# Tuning a minibinder against a sugar ABC transporter

The target is a sugar ABC transporter from Alphaproteobacteria, possibly one domain of it.

Target sequence: MIYTVECAFTDAAREDEWNIHYSGEKLDNLLRLPGWLTSQRFRAMMPMAAPYFAMHTLRDQDVLGRQYTSVGGGVFGGWEGCITNWCRNLFAGIDEAPAVEIDSCLLVLEDHADARRLGGAAFGWMESCGLDRSVPRLGIAVADRATGETLAAAHPATLRVYEPIMARKVSPL

Starting binder sequence: MTRSEKNAFLYGLLARMTPAQAAEFLELANRYLRERTDESWAAVRRLLRAVGIDDVTREIFDRYLN

Predicted structure:
Amino acid sequence: MIYTVECAFTDAAREDEWNIHYSGEKLDNLLRLPGWLTSQRFRAMMPMAAPYFAMHTLRDQDVLGRQYTSVGGGVFGGWEGCITNWCRNLFAGIDEAPAVEIDSCLLVLEDHADARRLGGAAFGWMESCGLDRSVPRLGIAVADRATGETLAAAHPATLRVYEPIMARKVSPL
Amino acid sequence: MTRSEKNAFLYGLLARMTPAQAAEFLELANRYLRERTDESWAAVRRLLRAVGIDDVTREIFDRYLN
Repeated sequence: MIYTVECAFTDAAREDEWNIHYSGEKLDNLLRLPGWLTSQRFRAMMPMAAPYFAMHTLRDQDVLGRQYTSVGGGVFGGWEGCITNWCRNLFAGIDEAPAVEIDSCLLVLEDHADARRLGGAAFGWMESCGLDRSVPRLGIAVADRATGETLAAAHPATLRVYEPIMARKVSPL
Repeated sequence: MTRSEKNAFLYGLLARMTPAQAAEFLELANRYLRERTDESWAAVRRLLRAVGIDDVTREIFDRYLN
């Protein structure tokens, strides 16, 4: 099961501090939750309404219960004044988030028709099954940066291209 | 509303701007989204008017980009 969190961060002066906190202590605490299997954070390589994208592998939706809330899950930890356009989605259909290498990028689409325009074969698909349900589905793929930059320039309204801002973390459990 | 619809709105605005205007717009938009004051909105609206965009109200902006 894939859990995604998307947002914008509006204070450039504090953005590095926020990223260090989120990719470090916050994700480390979440990865200690039973059933929280992997986490990786990304930043848009192009102008985007919600430039930050976090992708997590969960065993099931029960991971987002009381223990998740008790370790600060779903709260901004004093950053709420700097976070906008925030949403959370659960997806079924992909069992484990890909590990995106630092020299690669993540490609994200919402519509099967858009993937067919891109040659289509590289996308894995997952269906919205909980939380905000802000999209009915996502298609995800991994590409090298040059390919991602070329596709982003060609399809800026429909294709989202993200660079990793951390290595994928795996649960110590 | 989907993330693609939000991004289409954003790119619809940026397509009517020079690179310099787009950079200024993104800075002013972030300031408004952080401060959420009438003064910070007035700065966004002033730039939108200068580029000929008159059909984006504060409510429309917030729906797509907040």

All structures and outcomes here are computed, not measured, so any gain, loss or lack of change in binding is a computational prediction.

## 1. What does R36M do in a binder loop?

The binder's Arg36 only grazes the target's Ile83 and Thr84. Methionine is strongly disfavored by the calculation. The mutant has no reliable docked position, which such faint contacts do not explain.

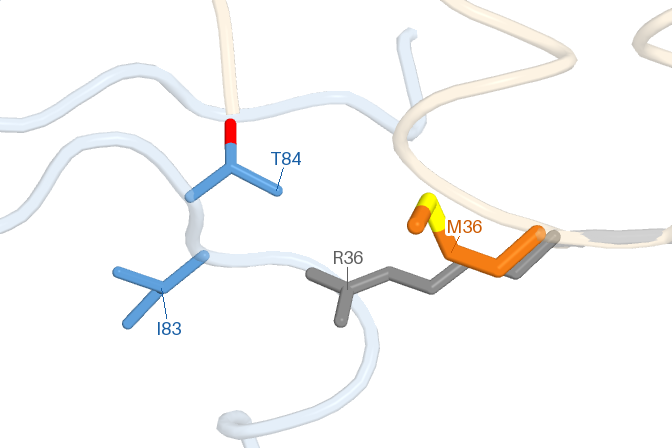
R36M overlaid on the earlier pose near Ile83 and Thr84, with the old side chain gray, the new one orange and target residues blue. In every panel, a dashed line is a polar contact in that particular model; the text follows the consensus of the predictions, so the two can differ.

## 2. How does Y64V fare in helix 4?

The binder's Tyr64 lightly brushes the target's Ala49 and Asn85. The replacement is predicted to be harmful. Val64 makes a backbone hydrogen bond to Asn85, but the binder's Lys6 stops packing against that residue, so the smaller side chain may disturb the local fit.

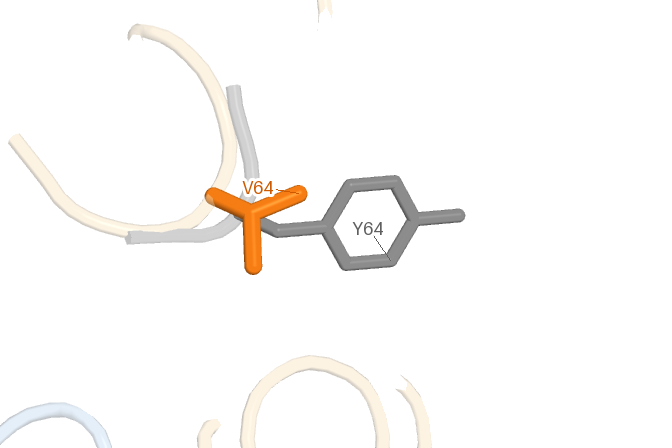
Y64V, with no target residue close enough to draw.

## 3. What happens when K6V joins L65P?

The binder's Lys6 hydrogen-bonds to and packs against the target's Asn85, while its Leu65 rests on the target's Ala49. The pair is predicted to be very harmful, and no dependable complex emerges. Valine cannot make lysine's side-chain hydrogen bond and proline tends to break helices, so either could be responsible.

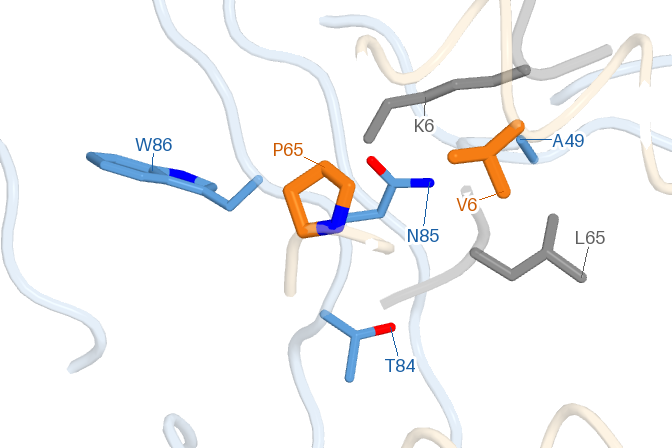
K6V and L65P overlaid on the earlier pose, with target Ala49, Thr84, Asn85 and Trp86.

## 4. What do R3Y and S4G do to helix 1?

The binder's Arg3 forms a salt bridge with the target's Glu6, hydrogen-bonds to Asn85 and Glu110, and packs against Cys87 and Arg160. Its neighbor Ser4 also hydrogen-bonds to Glu110. The calculation heavily disfavors this mutant and cannot place it with confidence. Tyrosine may fit poorly, or glycine may loosen the helix while removing a useful hydroxyl.

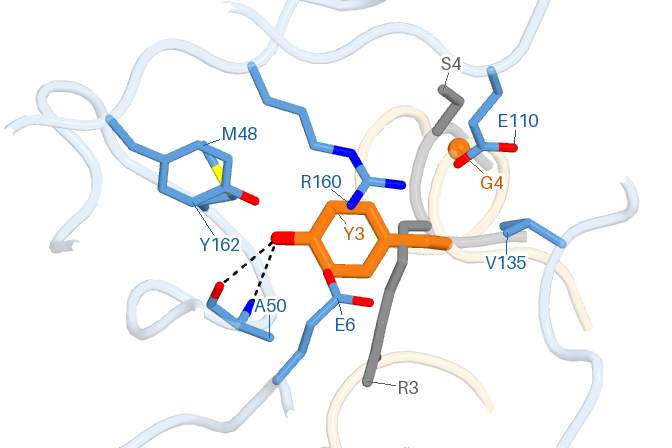
R3Y and S4G among target residues including Glu6, Glu110 and Arg160.

## 5. How does L14A affect the binder?

The binder's Leu14, in helix 1, lies against the target's Pro47. Alanine is predicted to do great harm, leaving the binding arrangement uncertain. A methyl group is probably too short to cover the proline ring as leucine does.

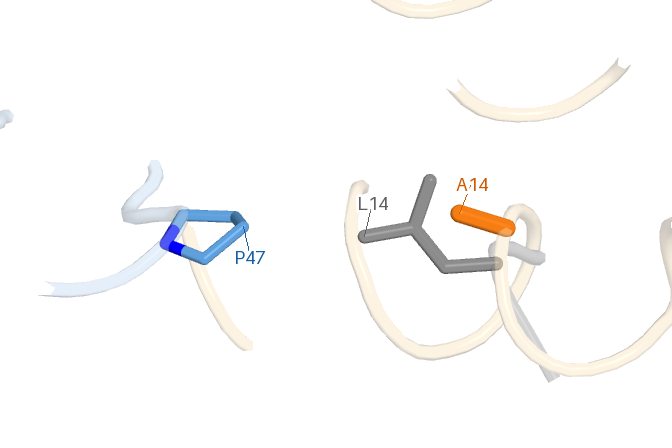
L14A overlaid on the earlier pose beside target Pro47.

## 6. And what about L14P?

This time proline takes the place of the leucine touching the target's Pro47. It too is strongly disfavored, with no trustworthy pose. Both replacements lose leucine's nonpolar reach, the likely shared problem, and proline may also distort the helix.

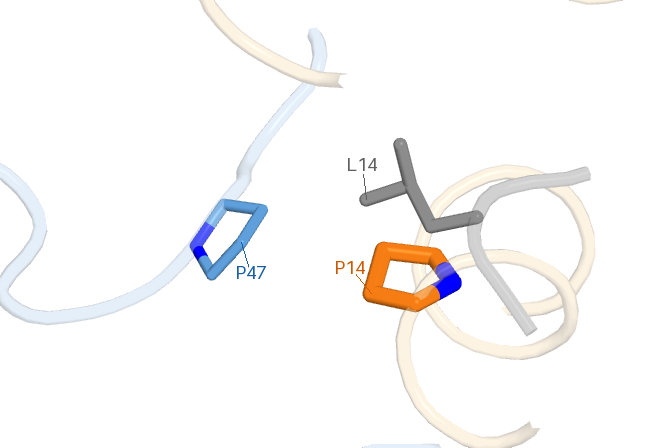
L14P beside target Pro47.

## 7. What comes of pairing T2M with Y64R?

The binder's Thr2 hydrogen-bonds to the target's Glu110 and packs against Val135, while its Tyr64 skims Ala49 and Asn85. Together the replacements are predicted to be very harmful, and the model finds no convincing complex. Losing the threonine hydroxyl is a plausible cause, but its effect cannot be separated from the new arginine's.

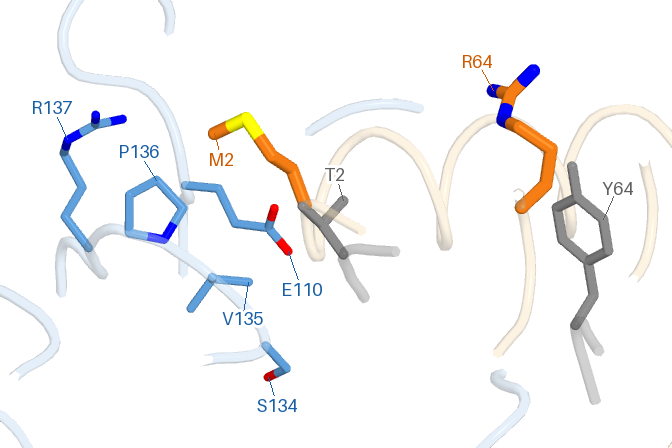
T2M and Y64R, with target residues including Glu110 and Val135.

## 8. Does F61L make a difference?

The binder's Phe61, in helix 4, has no consistent contact with the target. Leucine is favored by the calculation, and this mutant becomes the working design. Leu61 also stays off the target, and the binder's Thr2 loses its packing against Val135. The contacts do not explain the gain, which might come from the binder's internal packing.

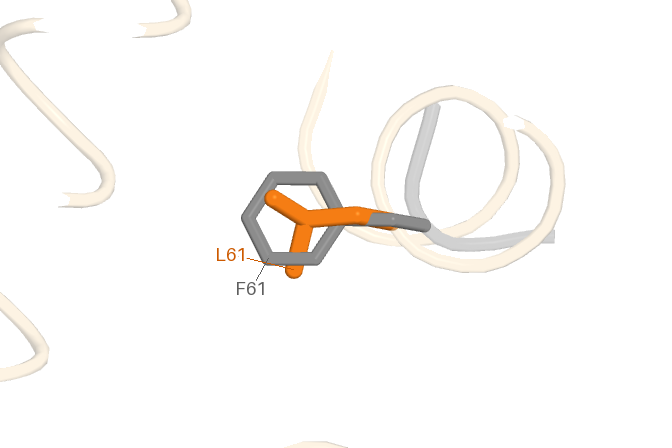
F61L, with no target residue near enough to show.

## 9. What follows from R16Q?

The binder's Arg16, in helix 1, likewise makes no lasting target contact. Glutamine is predicted to be highly harmful, and the docking becomes unreliable. No lost interface contact accounts for this, though the arginine may support the binder's own fold.

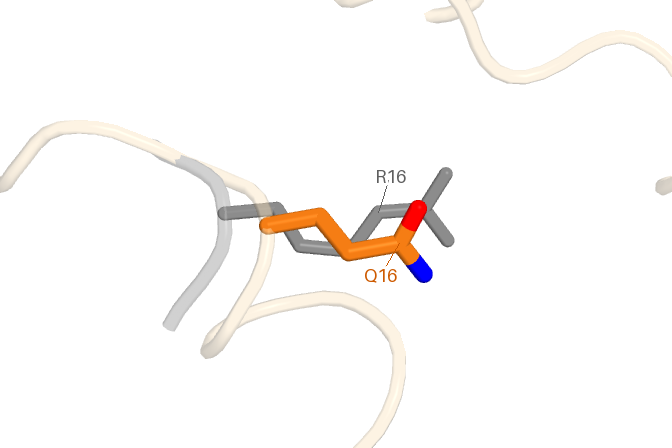
R16Q, with no target residue in drawing range.

## 10. How does N30Q play out in helix 2?

In the working design, the binder's Asn30 packs against the target's Thr10. Glutamine is sharply disfavored by the calculation and yields no credible pose. It keeps the amide but adds a methylene, suggesting that length matters here.

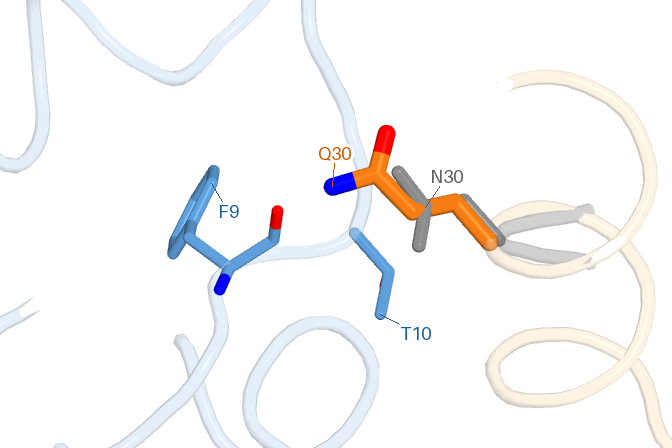
N30Q overlaid on the earlier pose near target Phe9 and Thr10.

## 11. What does R34W do nearby?

The binder's Arg34 hydrogen-bonds to the backbone of the target's Thr10 and packs against Thr10 and Asp11. Tryptophan is predicted to be very harmful, with no well-defined complex. Its rigid rings probably cannot reproduce the long, flexible reach of arginine.

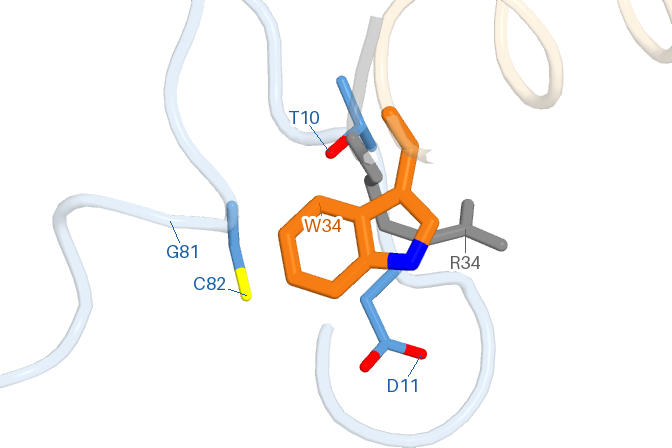
R34W with target Thr10, Asp11, Gly81 and Cys82.

## 12. Is R34H any different?

Histidine now replaces the same arginine at the target's Thr10 and Asp11. The calculation strongly disfavors it as well and leaves the pose unresolved. Since both small and large rings fare badly, bulk alone is an unlikely cause. Arginine's reach and positive charge near Asp11 may be what count.

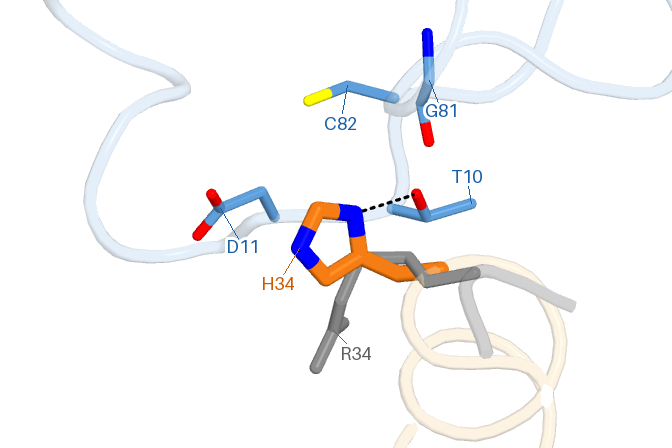
R34H with target Thr10, Asp11, Gly81 and Cys82.

## 13. How do K6H and Y64F work together?

In the working design, both of these binder residues hydrogen-bond to the target's Asn85, Tyr64 through its backbone, and Lys6 also packs there. The combination is predicted to be severely harmful and cannot be docked reliably. Histidine is shorter than lysine and phenylalanine lacks tyrosine's hydroxyl, but neither change is tested alone.

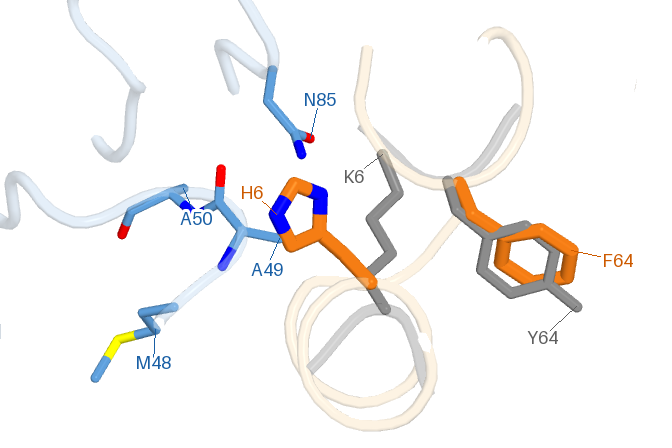
K6H and Y64F overlaid on the earlier pose, with target Met48, Ala49, Ala50 and Asn85.

## 14. What is the effect of N30Y?

Tyrosine replaces the binder asparagine that sits against the target's Thr10. It is heavily disfavored by the calculation, and no secure placement results. Like glutamine, it is larger than asparagine, consistent with there being little spare room.

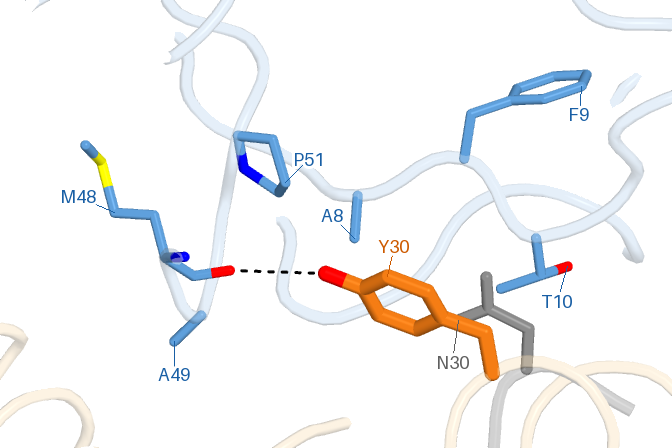
N30Y with target residues including Phe9, Thr10 and Met48.

## 15. Where do A15Q and N66A lead?

The binder's Ala15 has no regular target contact, and its terminal Asn66 just brushes the target's Thr84 and Asn85. The pair is predicted to be helpful, and both join F61L in the working design. Gln15 stays clear of the target, while Ala66 forms a backbone-to-backbone hydrogen bond with Asn85. A smaller side chain may let the tail settle closer, though the credit cannot be assigned to either replacement.

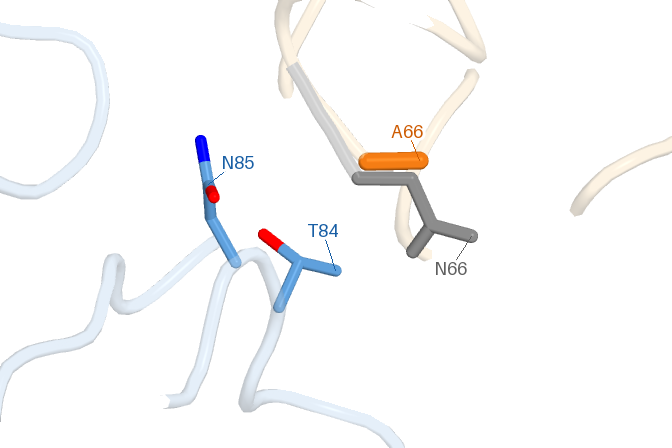
N66A beside target Thr84 and Asn85.

## 16. What does R3Y do on its own?

The binder's Arg3 still pairs with the target's Glu6 and touches Asn85, Cys87, Glu110 and Arg160. Tyrosine is predicted to be very harmful even with the binder's Ser4 intact, and again the pose is uncertain. A broad, stiff ring may not suit this crowded, largely polar site.

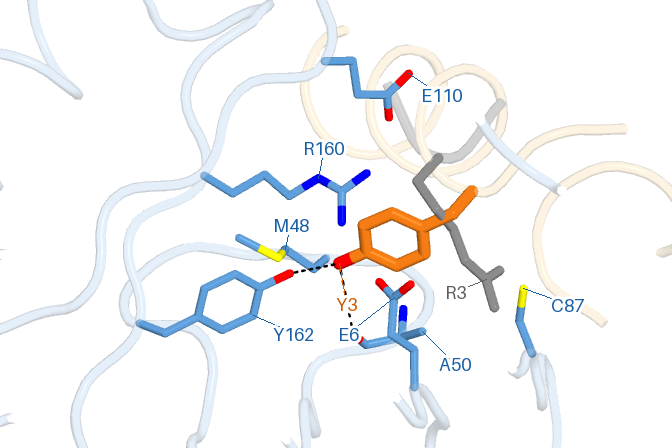
R3Y among target residues including Glu6, Cys87, Glu110 and Arg160.

## 17. How does R3Q compare?

Glutamine replaces that same arginine, with its salt bridge to the target's Glu6 and hydrogen bonds to Asn85 and Glu110. The calculation strongly favors it, and R3Q enters the working design.

Gln3 gives up Glu6 and Arg160 but still hydrogen-bonds to Asn85, packs against Cys87 and bonds through its backbone to Glu110. The binder's Thr2 and Ser4 now pack against Glu110, and Thr2 regains Val135. A slim, neutral side chain may seat the helix more snugly while avoiding repulsion from the target's Arg160.

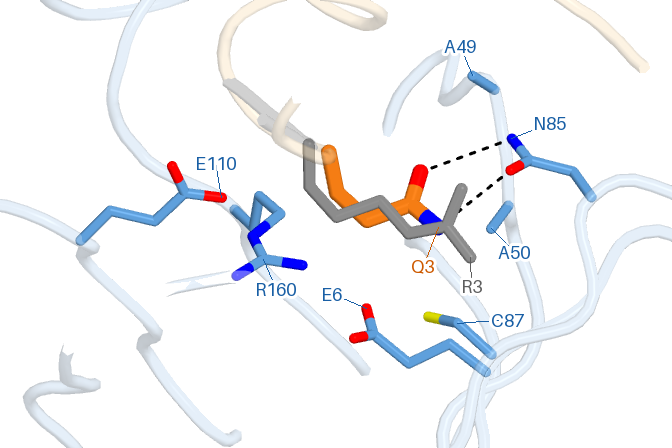
R3Q among target residues including Glu6, Asn85, Cys87, Glu110 and Arg160.

## 18. Does A8V change things?

The binder's Ala8 makes only glancing contact with the target's Ala157. Valine is predicted to be harmless but brings no clear gain, so it is not kept. Val8 does pack against Ala157, but this small nonpolar contact seems to add little.

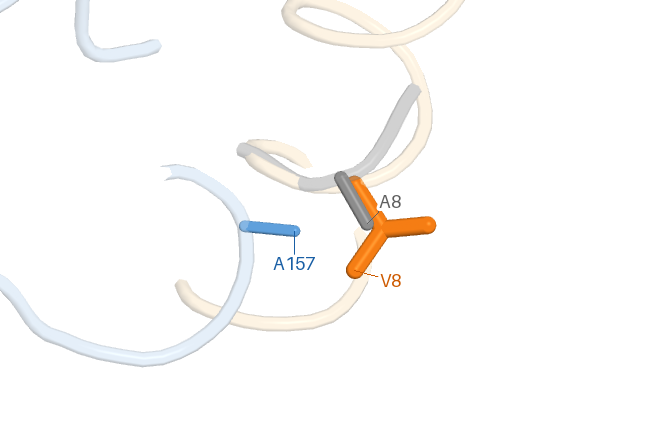
A8V beside target Ala157.

## 19. What does L65S do in helix 4?

The binder's Leu65 packs against the target's Ala49. Serine is strongly disfavored by the calculation. Ser65 forms a backbone-to-backbone hydrogen bond with the target's Asn85, while the binder's Ala66 loses its own and Gln3 shifts its bond to the Asn85 backbone. These rearranged bonds apparently cannot make up for leucine's lost nonpolar packing.

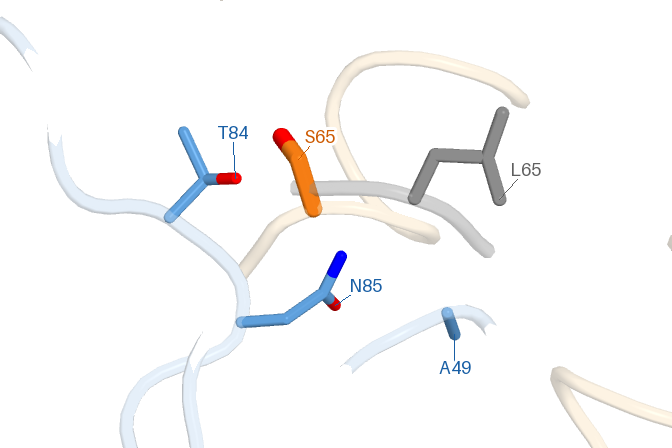
L65S with target Ala49, Thr84 and Asn85.

## What this target wants

The best design carries R3Q, A15Q, F61L and N66A. It is predicted to bind far better than the start, with a confidently modelled interface.

Final binder sequence: MTQSEKNAFLYGLLQRMTPAQAAEFLELANRYLRERTDESWAAVRRLLRAVGIDDVTREILDRYLA

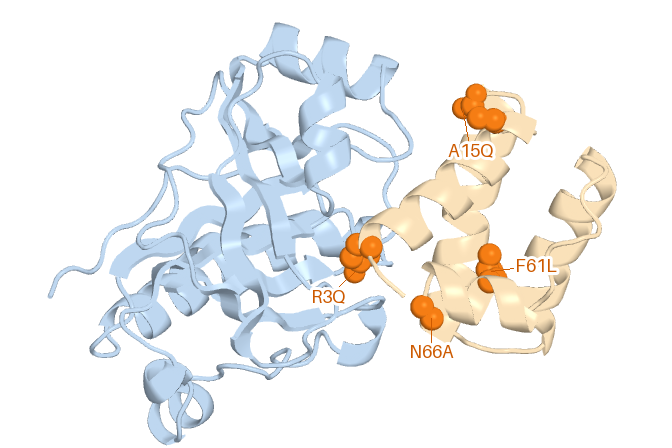
The final complex, with the target pale blue, the binder pale orange and side chains that differ from the start as orange spheres.

The predictions favor a polar beginning to the binder, with Thr2 and Ser4 offering hydroxyls to the target's Glu110, and Gln3 and Lys6 hydrogen-bonding to its Asn85. At binder position 3, neutral glutamine beats arginine despite the lost salt bridge. Ala66 reaches Asn85 through its backbone, though its benefit is seen only alongside Gln15.

Along the target's loop from Pro47 to Ala49, the models favor substantial nonpolar side chains at binder positions 14 and 65. The binder's Leu10 and Asn7 also contact this loop, and its Tyr11 meets the target's Pro156, but these three are untested. At the target's Thr10 and Asp11, the preference is for compact Asn30 and long, charged Arg34.

The calculations argue against rings at binder positions 3 and 34, larger residues at 30, and shortening Leu14 or Leu65. They also favor keeping Arg16, Arg36, Leu61 and Tyr64, so a residue with little or no target contact is not necessarily free to change.